# Fitting a nanobody to an N-acetyltransferase domain

How can one binding surface satisfy both a charged carboxylate and the aromatic rings around it? This site on an N-acetyltransferase domain-containing protein poses that problem: a helical glutamate lies near tryptophans and a phenylalanine, with a stretch of strand alongside.

Target sequence: MMAPVQHWHNGEYVVTTDKSQMDIGAIHRYLTRSSWAAGIDYATVARSIENSLNFGLFHQQQQIGFARFITDYATFAYLCDVYVLEECQGKGLGGWLIECCQSHPVVNTLRRLLLFTSTAPWLYQKFGYQPVNKPDYAWTITRPDIYQANRDVQT

Starting nanobody: QVQLVESGGGMVQPGGSLRLSCAASGFTVSDFMMSWVRRAPGKGPEWVSTILRSRRSTNYADSVKGRFTISRDNAKNTLYLQMNSLKPEDTALYYCAAYSYQARKNHWGQGTQVTVSS

Predicted starting complex, target first:
């Protein structure tokens, strides 16, 4: 089920969920250098965007930030790949981007929202996210070198 | 104790304008995501517009874009909906809502009736 495209405006800043407006090149350039997705290739980023609810943050016509929900639009969403370009930080744009995500009409119908963060728990607490404080409740398999193997094969 | 009271509804001819107000007590409107939702006769609720806590940023349903404007006045603790170029399909009971991120639920007013007819 596809959600209707949403837009949020604040002066010259826009947040949009329109997949056709996502600058995949800009998103890939950021993510491939990030600590959590180092080495991710363009095709993987493009496929993730096609299969997710995406939030692009724009100044005028330049994409300066991004957030993504992996979701079935019905029960669950995982918030990931959140960034604002460093030169654009310190202006409240990260908080605004997350508020746009949380205000999306579908999000209030889901029984669970999930994210992982080591660097910005204070940001998500403002929107009702709470740390998981039950031992052995959340389980994960993590593959930190998944993209480095792909790059090594391509040499 | 959160309370929301809508006002400003009434009867208007097509093409006319109305301004709805939603007076809040027991909380500060600028601390909440505030929305307008309408219910036409025999239909379920339809989201109309939202104003966010941060940057006063706004969002609108496609059916009202360019005609409706959501705003708030922090000094009066009041949310507004300016409705221009009204159409018969805008006829509905209009509710304001305050969303608590912590409680993950809305608080609703009682609604104000808008009727657009010749």
């Amino acid at each position: 089920m596809m959600a209707p495209v949403q837009h949020w405006h604040n002066g010259e800043y826009v947040v949009t969920t329109d997949k056709s407006q996502m600058d995949i090149g800009a998103i890939h350039r950021y993510l491939t250098r990030s600590s959590w997705a180092a080495g991710i290739d363009y095709a993987t980023v493009a496929r993730s965007i096609e299969n997710s609810l995406n939030f692009g943050l724009f100044h005028q016509q330049q994409q300066i930030g991004f957030a993504r929900f992996i979701t079935d639009y019905a029960t669950f969403a995982y918030l990931c790949d959140v960034y604002v370009l460093e030169e654009c930080q310190g202006k409240g744009l990260g908080g605004w981007l997350i508020e746009c995500c949380q205000s999306h009409p579908v999000v209030n119908t889901l029984r669970r929202l999930l994210l992982f963060t080591s660097t910005a728990p204070w940001l998500y607490q403002k929107f009702g996210y709470q740390p998981v404080n039950k031992p052995d409740y959340a389980w994960t398999i993590t593959r930190p070198d998944i993209y480095q193997a792909n790059r090594d094969v391509q040499t | 104790q959160v309370q929301l009271v809508e006002s400003g509804g009434g009867m208007v001819q097509p093409g006319g304008s109305l301004r709805l107000s939603c007076a809040a007590s027991g909380f500060t409107v600028s601390d909440f995501m505030m929305s307008w939702v309408r219910r036409a006769p025999g239909k379920g609720p339809e989201w109309v517009s939202t104003i966010l806590r941060s940057r006063r940023s706004t969002n609108y349903a496609d059916s009202v874009k360019g005609r409706f404007t959501i705003s708030r006045d922090n000094a009066k603790n009041t949310l507004y909906l300016q409705m221009n170029s009204l159409k018969p399909e805008d006829t509905a009971l209009y509710y304001c809502a305050a969303y608590s991120y912590q409680a993950r639920k809305n608080h609703w007013g009682q609604g104000t009736q808008v009727t657009v007819s010749s």

All structures and outcomes here are computed predictions, untested by experiment. Numbering runs sequentially along each chain, without an antibody scheme.

Initially, the binder's CDR2 covers target Trp8, Trp96 and Glu99, its CDR1 meets target Ser103, and its CDR3 reaches target Glu99 and Phe127. Each variant is made from, and compared with, the working design, meaning the best so far. Every mutation is in the binder.

## Tyrosine 101 to glutamate

Problem: True or false: changing tyrosine 101 to glutamate would favor binding.

Solution: False; it is predicted to disfavor binding strongly. In CDR3, Tyr101 hydrogen-bonds to target Glu99 and rests against target Glu99, Gln102 and Phe127. The variant has no reliable placement, plausibly because it removes the ring and brings like charges together. The starting design stays.

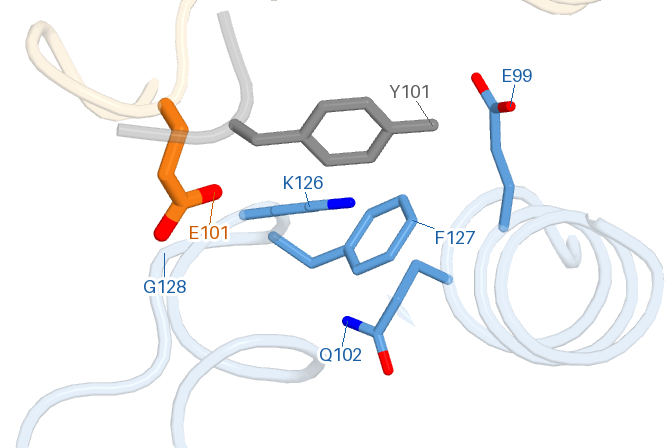
Tyrosine 101 to glutamate is overlaid on the earlier pose, with the old side chain gray, the new one orange, and target residues including Glu99 and Phe127 blue. Only one of the repeated predictions is pictured each time, with dashes for its possible hydrogen bonds; the discussion ignores those that don't recur across predictions.

## Methionine 33 to arginine, serine 54 to isoleucine

Problem: Rate methionine 33 to arginine plus serine 54 to isoleucine for their effect on binding.

Solution: Beneficial, by prediction. In CDR1, Arg33 keeps methionine's contact with target Ser103 and adds hydrogen bonds to target Asn108 and the backbone of target Gln102. In CDR2, Ile54 gives up serine's side-chain hydrogen bond to target Glu99 but keeps the backbone one, and lies against target Gly95 and Glu99 as well as Trp96. Either the polar reach or the extra packing could help, and both mutations carry forward.

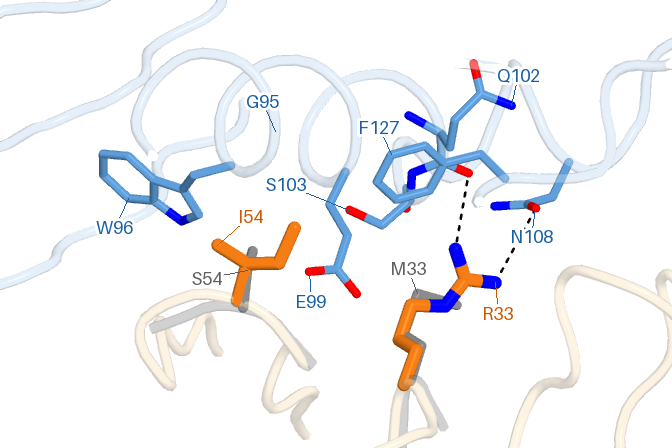
Methionine 33 to arginine and serine 54 to isoleucine appear with target Trp96, Glu99, Ser103 and Asn108.

## Isoleucine 54 to tryptophan, tyrosine 101 to arginine

Problem: Does changing isoleucine 54 to tryptophan and tyrosine 101 to arginine leave binding intact?

Solution: No, predicted binding is severely impaired. Binder Ile54 and Tyr101 both touch target Glu99, and with these replacements no dependable complex emerges. Tryptophan may crowd the helix, or arginine may replace the ring poorly against target Phe127. Neither is kept.

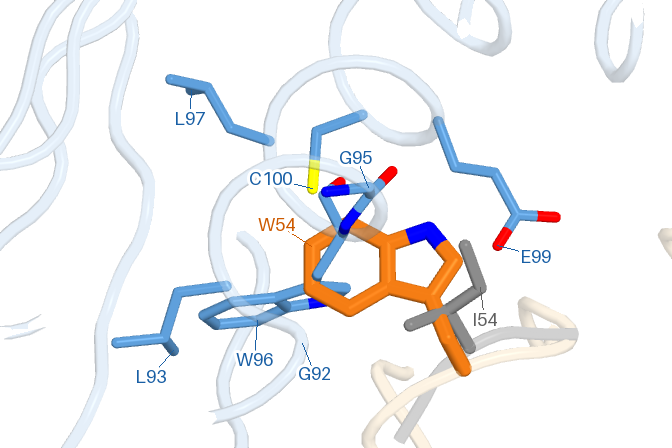
Isoleucine 54 to tryptophan is overlaid on the earlier pose beside target Gly95, Trp96 and Glu99.

## Arginine 53 to asparagine, serine 57 to arginine

Problem: Is the variant with arginine 53 to asparagine and serine 57 to arginine predicted to be the better binder?

Solution: No, predicted far worse. In the working design's CDR2, Arg53 forms a salt bridge and a backbone hydrogen bond with target Glu99, while Ser57 touches and hydrogen-bonds to target Trp96. The variant cannot be positioned with confidence and is dropped. Arginine may be too large for serine's space, although the paired mutations leave the cause open.

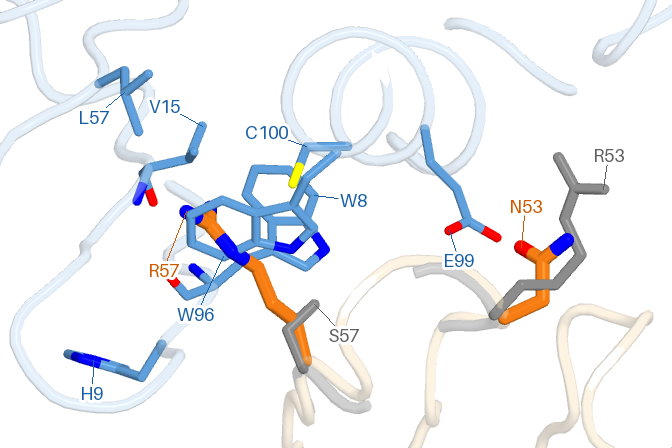
Arginine 53 to asparagine and serine 57 to arginine are overlaid on the earlier pose near target Trp8, Trp96 and Glu99.

## Tyrosine 99 to proline

Problem: Say what changing tyrosine 99 to proline does to the interaction.

Solution: It greatly loosens the modelled interaction. Binder Tyr99, in CDR3, only grazes target Asn108, so contacts do not explain why the variant lacks a convincing bound arrangement. Proline restricts the backbone and has no amide hydrogen, which might distort the loop carrying binder Tyr101. Tyrosine stays.

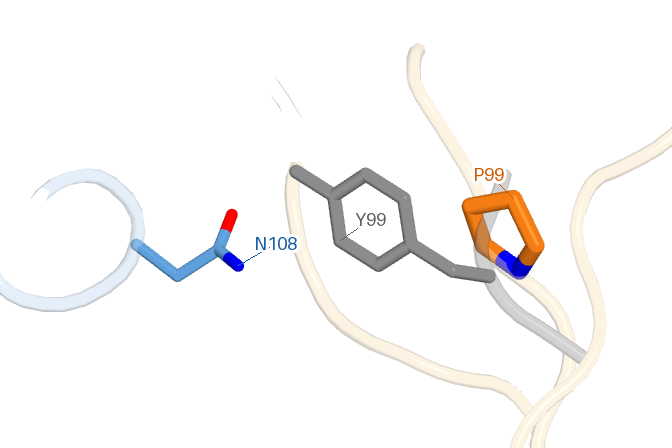
Tyrosine 99 to proline appears with target Asn108.

## Leucine 52 to arginine, arginine 55 to lysine

Problem: Does the variant with leucine 52 to arginine and arginine 55 to lysine bind more tightly than the working design?

Solution: No; computed binding is much weaker. In CDR2, Leu52 nestles among target Trp8, Glu99 and Cys100. Binder Arg55 lies along target Asn10, Leu93 and Trp96, hydrogen-bonding to Asn10 and the Lys91 backbone. The variant finds no trustworthy fit and is discarded. Burying a charge in leucine's place could be costly, and lysine may also miss arginine's hydrogen bonds.

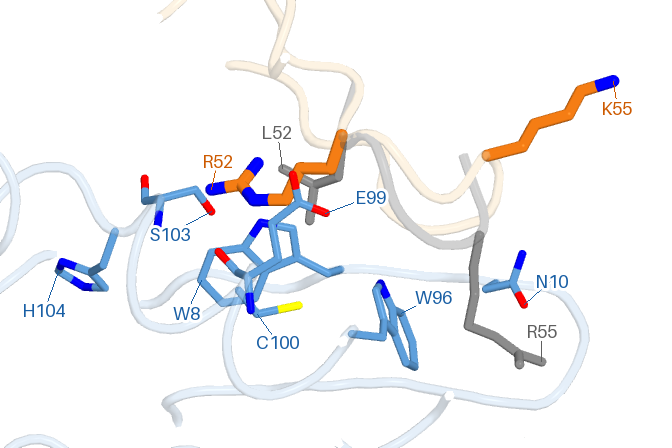
Leucine 52 to arginine and arginine 55 to lysine are overlaid on the earlier pose near target Trp8, Asn10, Trp96 and Cys100.

## Leucine 52 to tryptophan

Problem: True or false: changing leucine 52 to tryptophan would favor binding.

Solution: False; it is expected to disfavor binding heavily. Leucine's fit against target Trp8, Glu99 and Cys100 gives way to an uncertain placement of the whole binder. Since tryptophan is also hydrophobic, the likely difficulty is size or shape. Leucine remains.

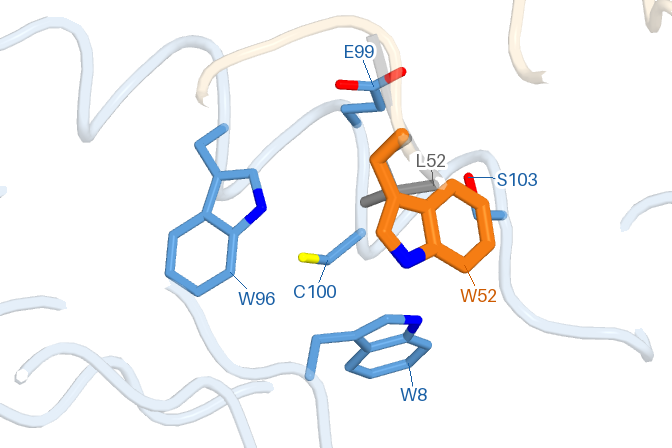
Leucine 52 to tryptophan appears among target Trp8, Trp96, Glu99 and Cys100.

## Isoleucine 54 to methionine

Problem: Rate isoleucine 54 to methionine for its effect on binding.

Solution: Most likely neutral, as modelled. Binder Met54 retains isoleucine's packing against target Gly95, Trp96 and Glu99 and its backbone hydrogen bond, and also reaches target Phe127. Meanwhile, binder Arg53 loses its salt bridge to target Glu99. Gain and loss may cancel, and the working design keeps isoleucine.

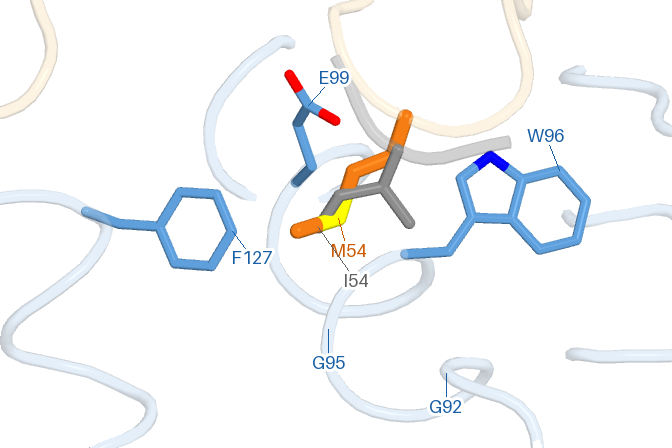
Isoleucine 54 to methionine appears with target Gly95, Trp96, Glu99 and Phe127.

## Isoleucine 54 to threonine, arginine 55 to phenylalanine

Problem: Does changing isoleucine 54 to threonine and arginine 55 to phenylalanine leave binding intact?

Solution: Yes, and predicted binding improves greatly. Binder Thr54 packs less widely than isoleucine but still meets target Trp96, and its hydroxyl joins the backbone in hydrogen-bonding to target Glu99. Binder Phe55 sheds arginine's hydrogen bonds and its contact with target Leu93, settling against target Asn10, Gly92 and Trp96. A hydroxyl for the carboxylate and a ring for the tryptophan seem well matched, though their contributions cannot be separated. Both carry forward.

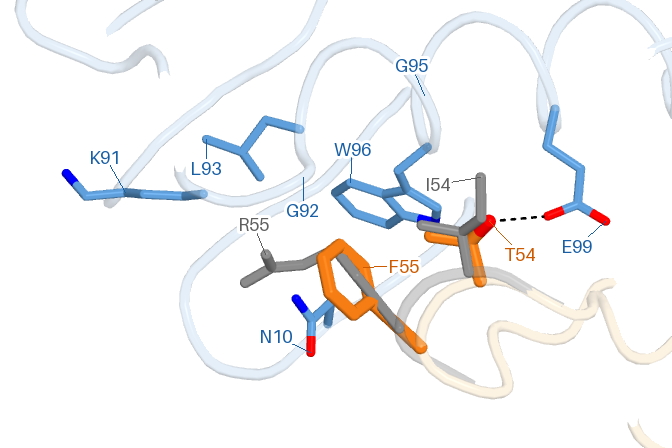
Isoleucine 54 to threonine and arginine 55 to phenylalanine appear with target Asn10, Gly92, Trp96 and Glu99.

## Threonine 58 to serine, tyrosine 101 to phenylalanine

Problem: Is the variant with threonine 58 to serine and tyrosine 101 to phenylalanine predicted to be the better binder?

Solution: No, predicted worse. Binder Phe101 contacts target Glu99, Gln102 and Phe127 but cannot make tyrosine's hydrogen bonds to target Glu99 and Ser103. In CDR2, Thr58 skims target His7 and Trp8, and serine only His7. Elsewhere, some packing is gained and some lost, and binder Arg33 loses its bond to target Asn108. The missing tyrosine hydroxyl may matter, but so may position 58. Neither mutation is kept.

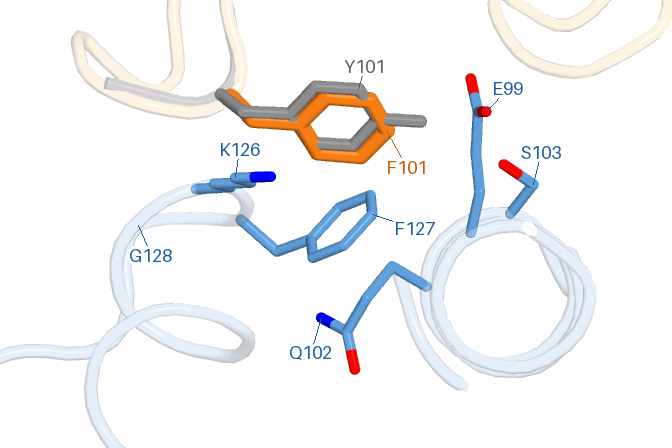
Tyrosine 101 to phenylalanine appears with target Glu99, Gln102, Ser103 and Phe127.

## Tyrosine 101 to valine

Problem: Say what changing tyrosine 101 to valine does to the interaction.

Solution: It sharply loosens the predicted interaction. Valine still touches target Phe127 but loses the packing against target Glu99 and the hydrogen bonds to Glu99 and Ser103. Binder Arg33 also stops hydrogen-bonding to that serine. A short hydrophobic group apparently cannot span this patch, so tyrosine stays.

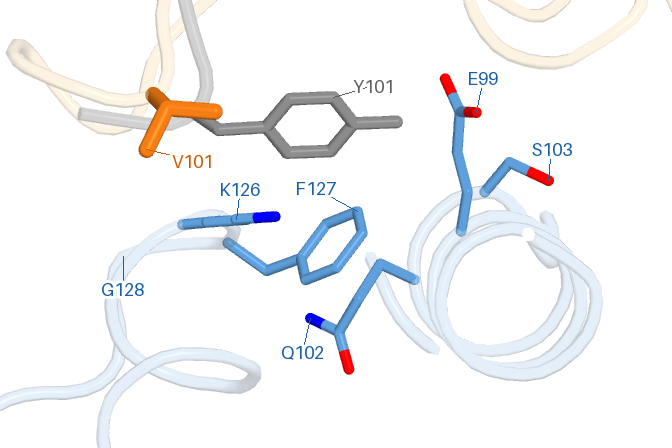
Tyrosine 101 to valine appears with target Glu99, Ser103 and Phe127.

## Phenylalanine 55 to leucine, tyrosine 101 to histidine

Problem: Does the variant with phenylalanine 55 to leucine and tyrosine 101 to histidine bind more tightly than the working design?

Solution: No; binding is computed to be far weaker. The original rings rest against target Trp96 and Phe127, respectively, whereas the variant has no well-defined position. Leucine offers less flat surface, and histidine may fall short of tyrosine's hydrogen-bond partners. Either could be responsible, and both are dropped.

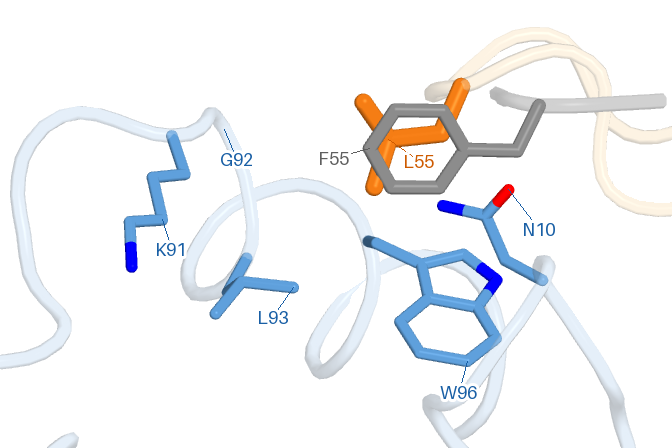
Phenylalanine 55 to leucine appears with target Asn10, Gly92 and Trp96.

## Threonine 58 to phenylalanine

Problem: True or false: changing threonine 58 to phenylalanine would favor binding.

Solution: False; it is predicted to disfavor binding. Threonine brushes target His7 and Trp8, and the ring only His7. Binder Arg53 and Phe55 gain contacts, but binder Trp47 parts from target Pro105, and binder Ser57 from target Trp8. The variant containing Ser58 shares these losses, suggesting that threonine helps seat this edge of the interface. It stays.

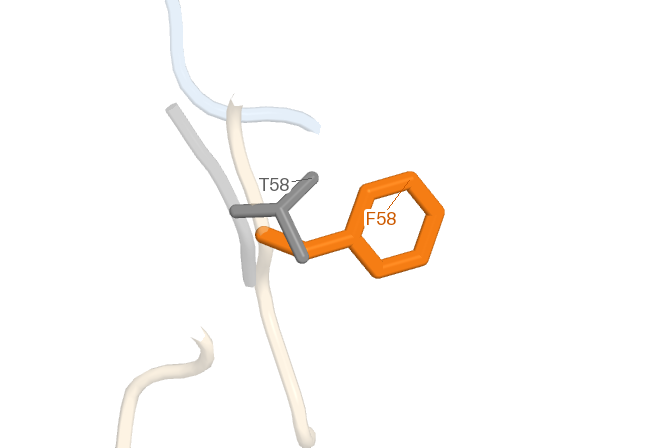
Threonine 58 to phenylalanine is shown with no target residue close enough to draw.

## Arginine 56 to glycine

Problem: Rate arginine 56 to glycine for its effect on binding.

Solution: Beneficial, according to the prediction. Neither residue at this CDR2 position touches the target consistently, so contacts offer no explanation. Glycine permits unusual backbone angles and might ease the turn between binder Phe55 and Ser57. The mutation joins the working design.

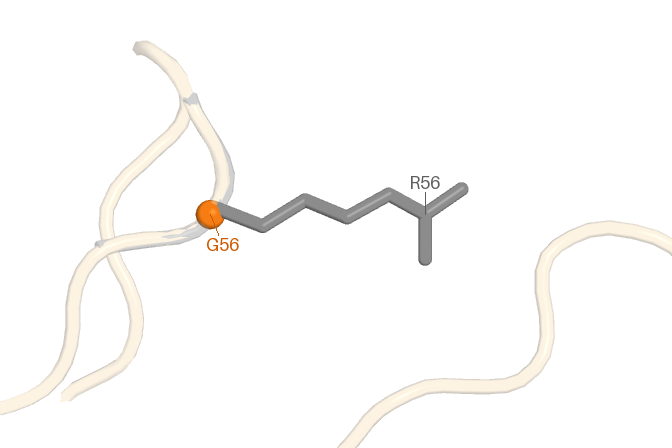
Arginine 56 to glycine is shown with no target residue within drawing range.

## Phenylalanine 55 to tyrosine, tyrosine 101 to lysine

Problem: Does changing phenylalanine 55 to tyrosine and tyrosine 101 to lysine leave binding intact?

Solution: No, modelled binding is badly impaired, and no credible complex results. An added hydroxyl might fit poorly where binder Phe55 meets target Asn10, Gly92 and Trp96. Lysine could pair with target Glu99 but lacks tyrosine's ring for target Phe127. Earlier variants cast suspicion on position 101, without clearing position 55. Neither mutation is kept.

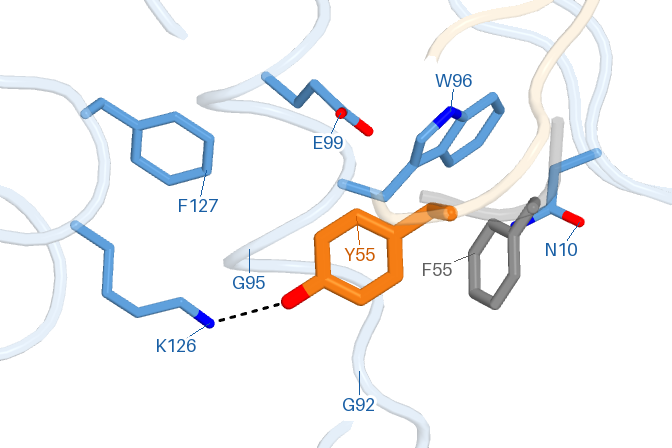
Phenylalanine 55 to tyrosine appears with target Asn10, Gly92 and Trp96.

## Arginine 33 to asparagine

Problem: Is the arginine 33 to asparagine variant predicted to be the better binder?

Solution: No, predicted much worse. Arginine hydrogen-bonds to the target's Ser103, Asn108 and Gln102 backbone, while asparagine makes only glancing contact with target Glu99 and Ser103. Binder Arg53 also loses its backbone bond to target Glu99, and binder Tyr101 its bond to target Ser103. Polarity without arginine's length and charge seems insufficient, so arginine remains.

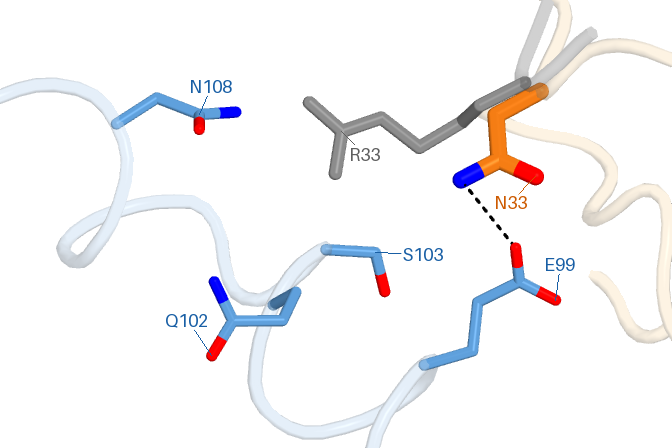
Arginine 33 to asparagine appears with target Glu99, Gln102, Ser103 and Asn108.

## Arginine 53 to alanine, threonine 54 to isoleucine

Problem: Say what changing arginine 53 to alanine and threonine 54 to isoleucine does to the interaction.

Solution: Nothing notable; the predicted interaction holds. Target Glu99 loses the salt bridge and threonine's hydroxyl, but both binder positions keep their backbone hydrogen bonds to it. Isoleucine adds packing against target Gly95 and Glu99, which may compensate, while other contacts come and go. The working design is unchanged.

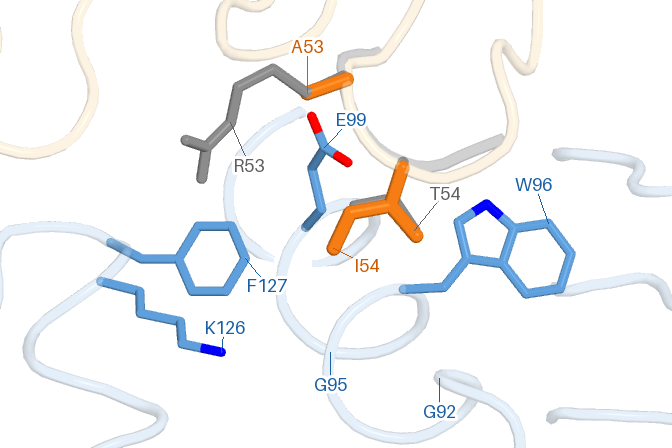
Arginine 53 to alanine and threonine 54 to isoleucine appear with target Gly95, Trp96 and Glu99.

## What this target wants from a binder

The best design overall, predicted to bind far better than the start, combines methionine 33 to arginine, serine 54 to threonine, arginine 55 to phenylalanine and arginine 56 to glycine.

Final sequence: QVQLVESGGGMVQPGGSLRLSCAASGFTVSDFRMSWVRRAPGKGPEWVSTILRTFGSTNYADSVKGRFTISRDNAKNTLYLQMNSLKPEDTALYYCAAYSYQARKNHWGQGTQVTVSS

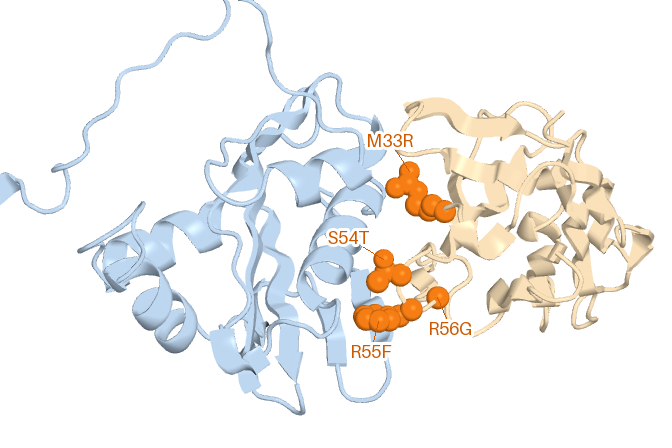
The final complex shows the target in pale blue and the binder in pale orange, with side chains that differ from the start as orange spheres.

The predictions favor surrounding target Glu99 with hydrogen bonds while covering the neighboring aromatic rings. Binder Tyr101 does both, and every variant replacing it fares worse. In CDR1, they favor a long hydrogen-bond donor, Arg33, reaching target Gln102, Ser103 and Asn108.

In CDR2, they favor a medium-sized hydrophobic Leu52 against target Trp8, with aromatic Phe55 and small, polar Ser57 against target Trp96, although evidence for those last two comes from paired mutations. Binder positions 53 and 54 hold target Glu99 through their backbones and allow some freedom: threonine, isoleucine and methionine all fit at 54, and the salt bridge from 53 appears replaceable. Binder Gly56, Thr58 and Tyr99 are preferred despite little direct contact.

The predictions argue against bulk or charge at binder position 52, a short side chain at 33, proline at 99 and loss of tyrosine at 101. Less certainly, they also discourage tryptophan at 54 and arginine at 57.